# Fitting a nanobody to a mixed polar and nonpolar surface

A surface that mixes charged and greasy side chains poses a chemical problem. A binder must cover the nonpolar parts while replacing the hydrogen bonds that nearby polar groups make with water. Here the target is an M10 family metallopeptidase C-terminal domain-containing protein from an unclassified Arsenophonus, possibly just one domain of it, and the binder is a nanobody. All structures and binding effects described are computed predictions, not experimental measurements.

Target sequence: MRTGPVERNIFVYLSFEDSKSSAPDRIMDFQTGEDKIDLSCLNKILYDNYSGQHILNFVNDFDRKPGEMKIIYDPVSHWSRLLINTNNDDISDFAIDIYGYVNKFTDFILNQ

Starting nanobody: EVQLVESGGGLVQAGGSLRLSCVASGISISYAWMAWYRQPPGNERDWVATIISDGTRYADSVKGRFTVSRDNAKNTLYLQMNSLEPEDTATYYCWDYEHEIWGQGTLVTVSS

Predicted starting complex, target first:
């Protein structure tokens, strides 16, 4: 049982260069349902770069469309990895390593 | 094409040591999210250890005896196994979480 104040963090990403898949940023101790990952600036960059034709969206499999995202969670190690494809290939070029489970429906901010 | 090839298995006496290798091709392992699994004869695959970027996790049964590491120059993941017990007898596999690819496995037999 938690006895202190609940701390809610918002992890903000301002550029696709902030967490390249070749050197992912790491979020420790993510609190599902409390903490948020704010990708709204990235979503705007993507929107602007593709003349409004592409936005960030979760998919099951990458299909060569910019803005496709996947979140992978391993319950055994308790790690998640967010993967974003920012171009027209099937390879993610943005990634975040997260210690904890991330609920893709509640824990992301995609629009502001 | 992503491929993982394990090697270094063999027969060893209880109390001995082995180092397993998993050579990757088609991906860089520098920040890869990978794991070692093992399959004892007649049983399902069991998790052994995970490495994500520079973080590591171990199954309770191997903590303090097994160490996972990587050599970025050789694009190789290692599993150092010390103080081996007959219960460690299994085929050992490396796994890549992002691409969902298994290696072919390497057999470790620990004799009494």
């Amino acid at each position: 049982m938690r006895t202190g104040p609940v701390e809610r963090n918002i992890f903000v990403y301002l550029s696709f260069e902030d967490s390249k898949s070749s050197a992912p940023d790491r979020i420790m101790d993510f609190q599902t349902g409390e903490d948020k990952i704010d990708l709204s600036c990235l979503n705007k960059i993507l929107y602007d770069n593709y003349s409004g034709q592409h936005i960030l969206n979760f998919v099951n499999d990458f299909d060569r469309k910019p803005g496709e995202m996947k979140i992978i969670y391993d319950p055994v190690s308790h790690w998640s990895r967010l993967l974003i494809n920012t171009n027209n290939d099937d390879i993610s070029d943005f990634a975040i390593d997260i210690y904890g489970y991330v609920n893709k429906f509640t824990d992301f901010i995609l629009n502001q | 094409e992503v491929q993982l090839v394990e090697s270094g298995g063999g027969l060893v006496q209880a109390g001995g040591s082995l180092r397993l290798s998993c050579v990757a091709s088609g991906i860089s392992i520098s920040y890869a999210w990978m794991a070692w699994y093992r399959q004892p004869p007649g049983n399902e695959r069991d998790w052994v250890a995970t490495i994500i970027s520079d973080g590591t996790r171990y199954a309770d049964s191997v903590k303090g005896r097994f160490t996972v590491s990587r050599d970025n120059a050789k694009n190789t993941l290692y599993l150092q196994m010390n103080s081996l017990e007959p219960e460690d007898t299994a085929t050992y596999y490396c796994w890549d979480y992002e691409h969902e690819i298994w290696g072919q496995g390497t057999l470790v037999t620990v004799s009494s």

Residues are numbered sequentially along each chain, without an antibody numbering scheme. The target's strands present nonpolar Ile72, Trp79 and Leu83 among charged Asp74, Arg81 and Asp97, while its loops add Ser22, Pro24, Arg26, Ser77 and Tyr99. Each mutant is built from, and compared with, the best design so far, called the parent sequence.

## 1. Thr50Ser, Tyr97Gln and Glu98Ser

With Thr50Ser, Tyr97Gln and Glu98Ser applied, binding is presumably much reduced. In the parent sequence, the binder's Thr50 (CDR2) rests on target Ser77. In CDR3, Tyr97 hydrogen-bonds to target Asp74, and Glu98 forms a salt bridge with target Arg81. All three replacements are smaller and may leave gaps, but the mutant has no reliable modelled pose, and no single swap can be blamed.

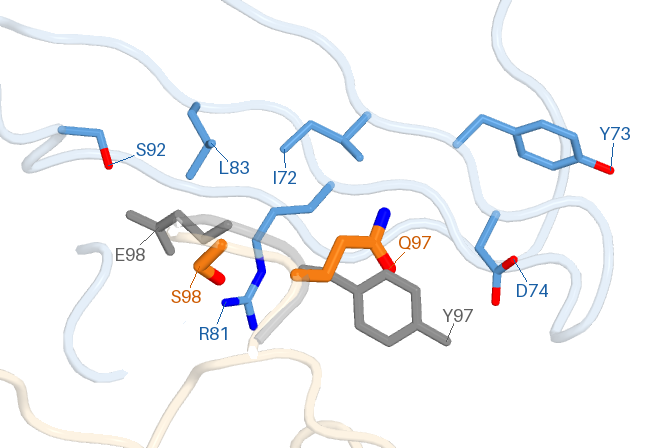
Tyr97Gln and Glu98Ser overlaid on the parent pose near target Asp74, Arg81 and Leu83, with old side chains gray, new ones orange and target residues blue. Only one of the repeated predictions is pictured each time, with dashes for its possible hydrogen bonds; some don't hold up in repeat predictions, and the text doesn't count them.

## 2. Trp33Leu

Judged against the parent sequence, Trp33Leu confers greatly diminished predicted binding. The binder's Trp33, in CDR1, lies across target Ile72, Tyr73, Asp74, Trp79, Ser80 and Arg81. With leucine, the model cannot place the binder with confidence. Leucine is hydrophobic too, so the likely deficit is shape: a branched chain cannot supply a ring's broad, flat face.

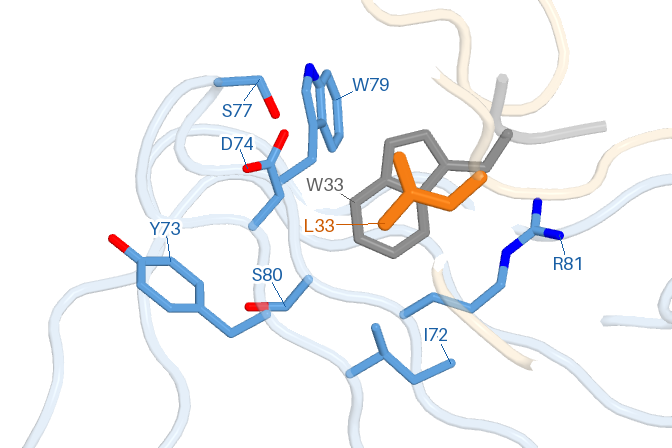
Trp33Leu among target Ile72, Asp74, Trp79 and Arg81.

## 3. Arg57Leu

With Arg57Leu in place, the binder is predicted to fall far short of the parent sequence. Its Arg57, in CDR2, lies against target Ser77 and hydrogen-bonds to target Tyr99. No dependable pose emerges for the mutant. A branched, greasy side chain may sit poorly among these hydroxyl groups, although that does not show that arginine itself is needed.

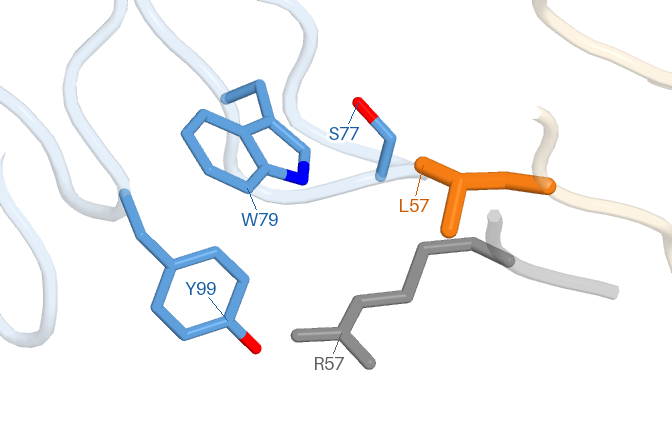
Arg57Leu beside target Ser77, Trp79 and Tyr99.

## 4. Ala32Gly and Asp54Ile

If Ala32Gly and Asp54Ile are introduced, binding is expected to weaken sharply. The binder's Ala32 only grazes target Arg81, whereas its Asp54, in CDR2, forms a salt bridge with target Arg26. Isoleucine cannot pair with that charge, and glycine may loosen CDR1. Either could explain why the binder finds no settled position.

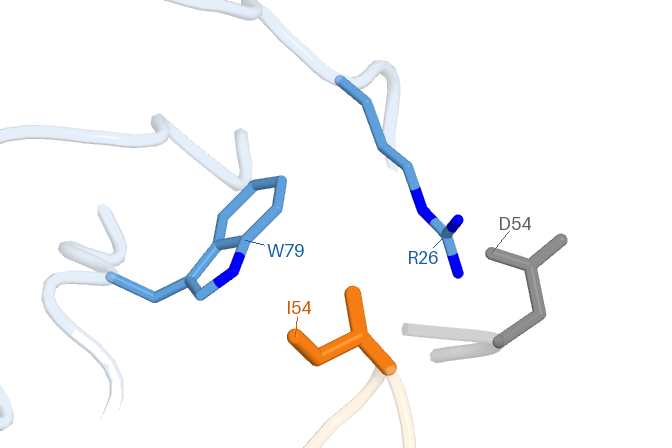
Asp54Ile near target Arg26 and Trp79.

## 5. Tyr31Asp, Trp33His and Thr50Asn

The predicted effect of Tyr31Asp, Trp33His and Thr50Asn on binding is a large reduction. The binder's Tyr31, in CDR1, covers target Ser22, Ala23 and Pro24. This mutant exchanges that ring for a charge, puts a smaller, more polar ring at position 33, and alters the contact with target Ser77. Its pose is uncertain, and the three effects cannot be separated.

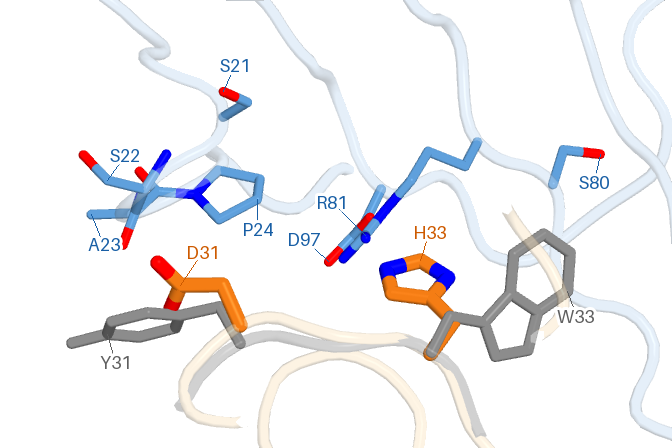
Trp33His and Tyr31Asp overlaid on the parent pose near target Ser22, Pro24 and Arg81.

## 6. Ala32Arg and Gly55Tyr

With Ala32Arg and Gly55Tyr applied, binding is presumably far weaker. The binder's Ala32 and Gly55 merely brush target Arg81 and Arg26, respectively, so little direct contact is at stake. Arginine at 32 might repel target Arg81, or a rigid ring at 55 might fit badly. Without a trustworthy pose, both remain conjecture.

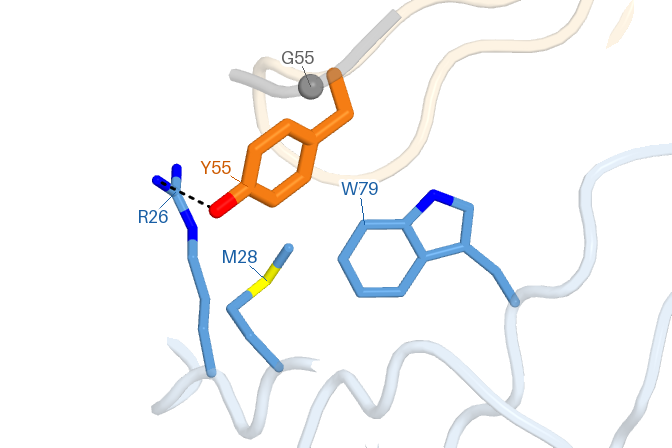
Gly55Tyr near target Arg26, Met28 and Trp79.

## 7. Tyr31Phe, Ile52Val and Tyr97Val

Relative to the parent sequence, Tyr31Phe, Ile52Val and Tyr97Val confer much poorer predicted binding. The binder's Ile52, in CDR2, packs against target Trp79 and Asp97, and valine shortens its reach. Valine at binder position 97 removes both the ring and the hydroxyl that meet target Asp74, while position 31 loses only a hydroxyl. The model yields no convincing complex to tell these losses apart.

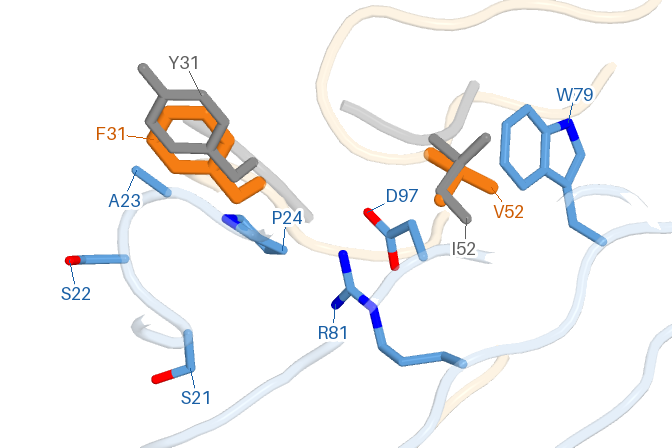
Tyr31Phe and Ile52Val near target Ser22, Pro24, Trp79 and Asp97.

## 8. Ile52Gln

With Ile52Gln in place, the modelled binder appears to underperform the parent sequence badly. This lone swap puts a polar amide where a hydrocarbon meets the ring of target Trp79, and the binder no longer docks convincingly. The position probably needs nonpolar packing, even with target Asp97 close by.

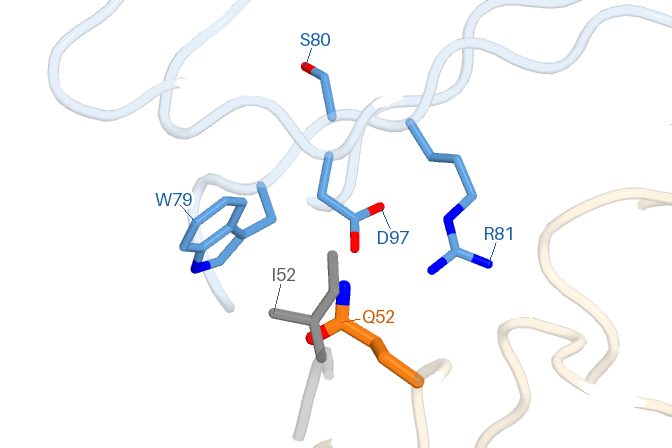
Ile52Gln beside target Trp79, Arg81 and Asp97.

## 9. Asp54Val

If Asp54Val is introduced, binding is predicted to weaken, though less severely than in mutant 4. The pose is again unresolved. Because the binder's position 54 changes alone here, the result suggests that a carboxylate suits the neighbourhood of target Arg26 better than a branched hydrocarbon does.

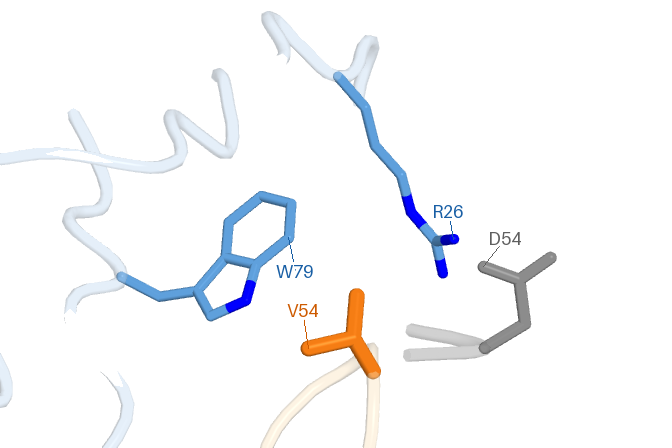
Asp54Val near target Arg26 and Trp79.

## 10. Trp33Phe

The computed effect of Trp33Phe on binding is an improvement. Phenylalanine keeps the packing on target Ile72, Trp79 and Arg81 but gives up target Tyr73, Asp74 and Ser80, while the binder's Glu98 now reaches target Ile72. A shorter reach does not itself explain a gain. Given the leucine result, a compact aromatic ring may preserve the flat face and seat more easily. This mutant becomes the parent sequence.

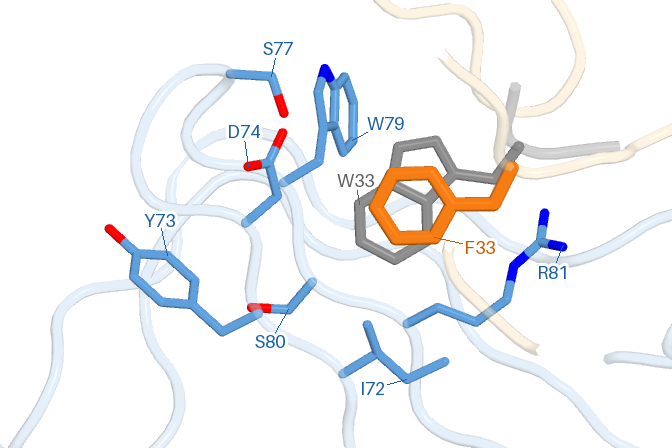
Trp33Phe among target Ile72, Asp74, Trp79 and Arg81.

## 11. Thr50Leu, Tyr97Val and Glu98His

With Thr50Leu, Tyr97Val and Glu98His applied, binding is presumably reduced a great deal. On the binder, leucine adds bulk against target Ser77, valine removes the hydrogen bond to target Asp74, and histidine replaces a glutamate now lying on target Ile72 and Leu83. No credible pose results. Tyr97Val also features in mutant 7, which makes it a suspect, though never an isolated one.

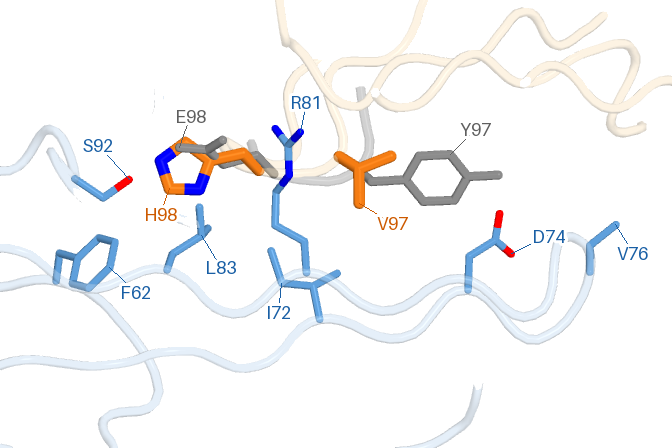
Glu98His and Tyr97Val near target Ile72, Asp74, Arg81 and Leu83.

## 12. Ile52Leu, Ser53Phe and Asp54Arg

Judged against the parent sequence, Ile52Leu, Ser53Phe and Asp54Arg confer greatly diminished predicted binding. The binder's Leu52 still packs on target Trp79 and Asp97. Its Phe53, however, forfeits serine's hydrogen bonds to target Arg81 and Asp97 and lies on target Ala23 and Pro24, which the binder's Tyr31 vacates. Its Arg54 brings positive charge close to target Arg26, despite a backbone hydrogen bond there. Lost polar bonds and repulsion are both plausible causes.

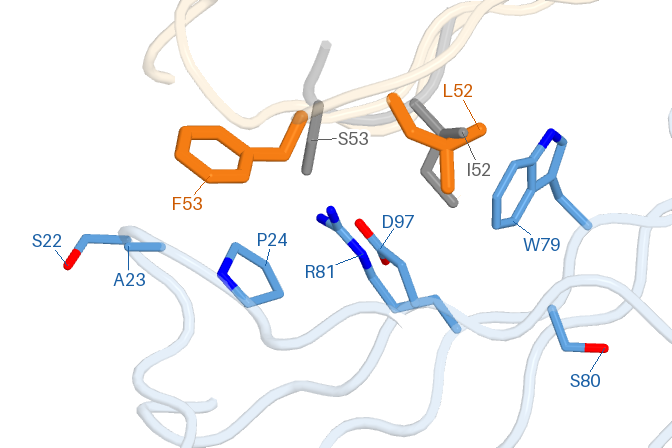
Ile52Leu and Ser53Phe near target Ala23, Pro24, Trp79, Arg81 and Asp97.

## 13. Tyr31Phe and Arg57Gly

With Tyr31Phe and Arg57Gly in place, the binder is predicted to roughly match the parent sequence. Its Phe31 reproduces tyrosine's contacts, including a backbone hydrogen bond to target Arg81. Its Gly57 abandons target Ser77 and Tyr99, and its Ile52 loses a backbone bond to target Arg26. Unless the swaps offset each other, both the hydroxyl and the arginine are dispensable. Neither swap is carried forward.

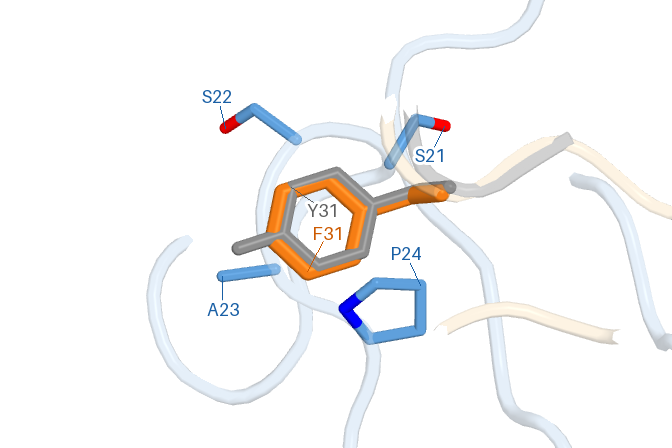
Tyr31Phe against target Ser21, Ser22, Ala23 and Pro24.

## 14. Arg57Ser

If Arg57Ser is introduced, predicted binding stays about the same. Serine keeps the hydrogen bond to the backbone of target Ser77 and bonds to target Trp79 in place of Tyr99. With glycine also tolerated, the loss in mutant 3 more likely reflects leucine's unsuitability than arginine's absence, although that mutant had a different parent sequence. Arg57 stays.

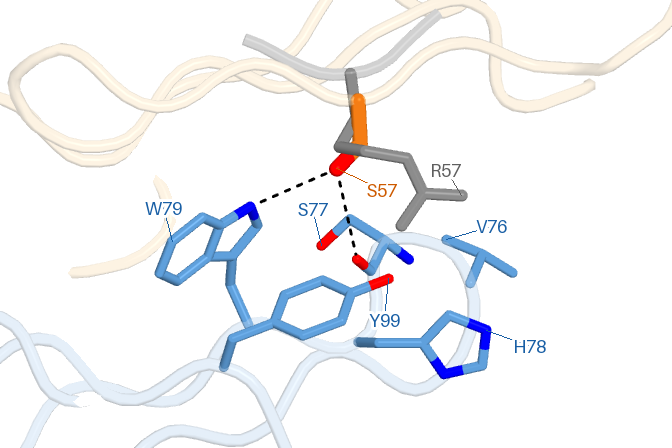
Arg57Ser beside target Ser77, Trp79 and Tyr99.

## 15. Tyr31Asn and Gly55Arg

The predicted effect of Tyr31Asn and Gly55Arg on binding is an improvement. The binder's Asn31 trades some ring packing for a hydrogen bond to the backbone of target Ser22, while still touching Pro24. Its Arg55 lies along target Trp79 and Arg26, despite the latter's like charge. The binder's Asp54 also regains its lapsed salt bridge with target Arg26, which may offset that repulsion. Neither swap can claim the credit alone, and both enter the parent sequence.

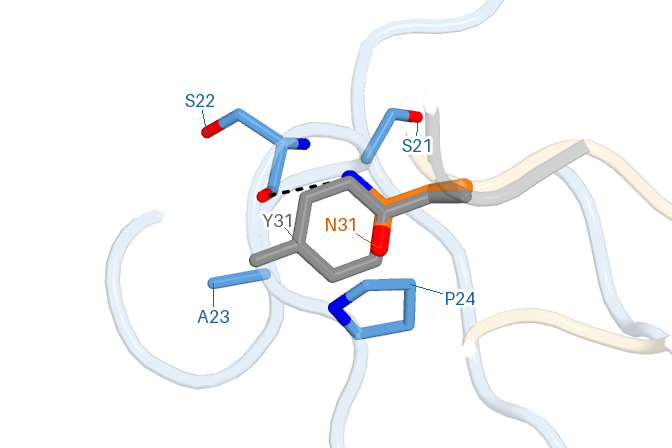
Tyr31Asn against target Ser21, Ser22, Ala23 and Pro24.

## 16. Asn31Asp and Arg57Glu

With Asn31Asp and Arg57Glu applied, binding is presumably much reduced. The binder's Asp31 loses the bond to the backbone of target Ser22, as might be expected when an amide donor becomes a carboxylate. Its Glu57 bonds to target Trp79 but no longer to Ser77 or Tyr99. Since glycine at 57 drops those bonds harmlessly, the change at 31 or the added negative charge is the likelier cause.

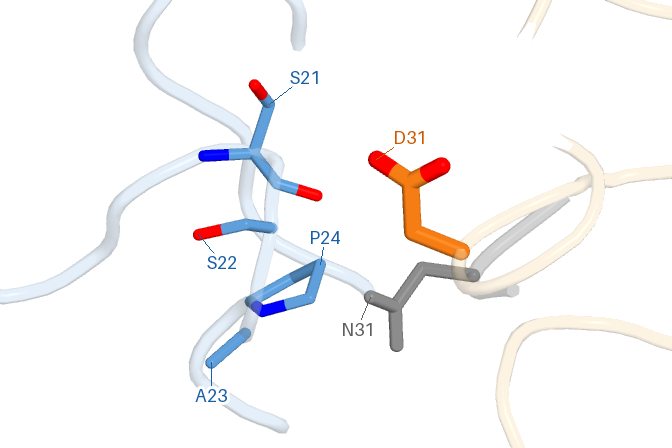
Asn31Asp against target Ser21, Ser22, Ala23 and Pro24.

## 17. Ile52Leu, Tyr97Leu and Glu98Gln

Compared with the parent sequence, Ile52Leu, Tyr97Leu and Glu98Gln confer improved predicted binding. The binder's Leu52 keeps target Trp79 and Asp97, leaves Arg81, and adds packing and a backbone hydrogen bond with Tyr99. Its Leu97 rests on target Asp74 without tyrosine's hydrogen bond, so that bond is evidently not essential. Its Gln98 hydrogen-bonds to target Arg81 while staying on Leu83.

The binder's Arg55 also shifts from target Arg26 toward Met28, probably easing repulsion. All three swaps are carried forward, with the credit undivided. The presence of Ile52Leu here points to the other two swaps as the trouble in mutant 12.

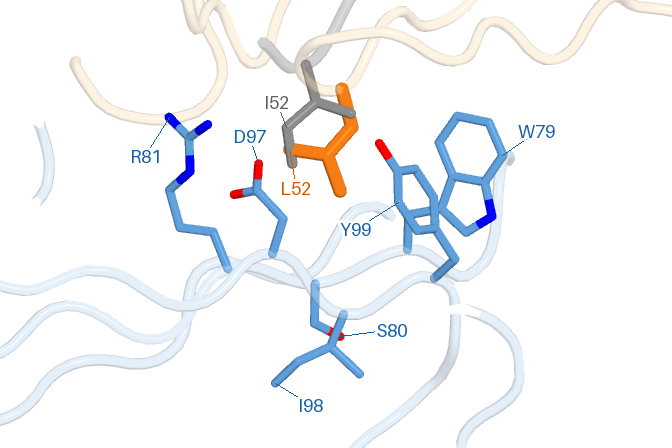
Ile52Leu beside target Trp79, Asp97 and Tyr99.

## 18. Leu52Arg and Leu97Ile

With Leu52Arg and Leu97Ile in place, the modelled binder appears to underperform the parent sequence by a wide margin, and it lacks a well-defined pose. Arginine brings charge to the nonpolar contact with target Trp79, recalling the glutamine result. Isoleucine, branched near the backbone like valine, may fit poorly against target Asp74. Either or both could be responsible.

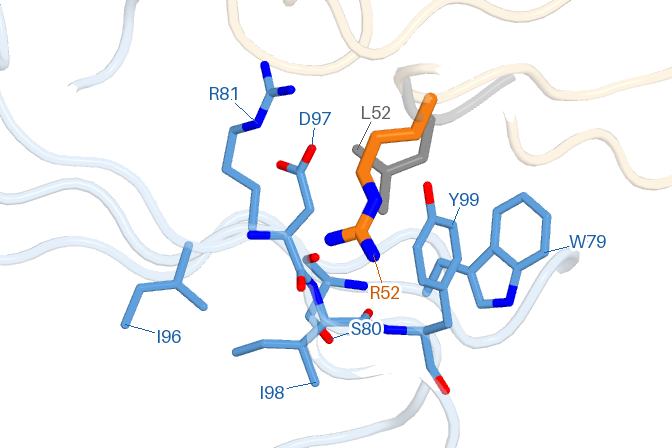
Leu52Arg overlaid on the parent pose near target Trp79, Arg81, Asp97 and Tyr99.

## What the target wants from a binder

The best design overall is mutant 17, which carries Tyr31Asn, Trp33Phe, Ile52Leu, Gly55Arg, Tyr97Leu and Glu98Gln. Its interface is modelled with confidence, and its predicted binding is far better than that of the starting nanobody.

Final nanobody: EVQLVESGGGLVQAGGSLRLSCVASGISISNAFMAWYRQPPGNERDWVATILSDRTRYADSVKGRFTVSRDNAKNTLYLQMNSLEPEDTATYYCWDLQHEIWGQGTLVTVSS

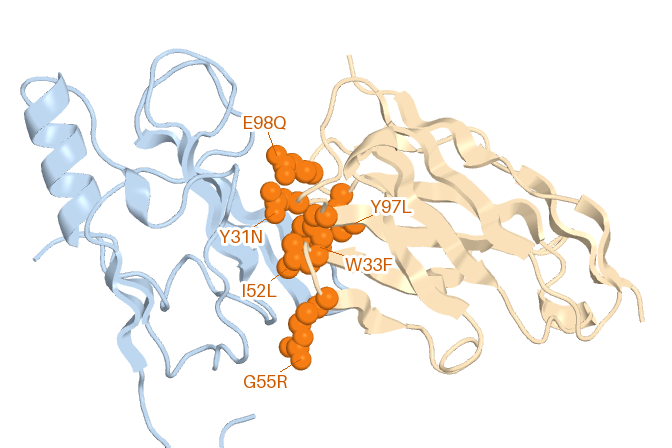
The final complex, with the target pale blue, the binder pale orange and side chains that differ from the start as orange spheres.

The predictions favor a nonpolar core around target Trp79. Binder position 33 does best with phenylalanine, which spans target Ile72 to Arg81, and position 52 suits leucine or isoleucine. Single swaps argue against leucine at 33 and glutamine at 52.

Around that core, the predictions favor matched polar partners: the binder's Ser53 for target Arg81 and Asp97, and its Asp54 for target Arg26. The binder's Thr50, which in the final model hydrogen-bonds to target Asp74, and framework Trp47, on target Val76 and Ser77, remain from the start. Asn31 with Arg55, and Leu97 with Gln98 and Leu52, are supported only as groups. Binder position 57 accepts arginine, serine or glycine.

The predictions disfavor valine at binder position 54 and leucine at 57. With less certainty, because these occur only in combinations, they also caution against aspartate at 31, arginine at 52 or 54, a bulky ring at 53, glutamate at 57, and valine or isoleucine at 97.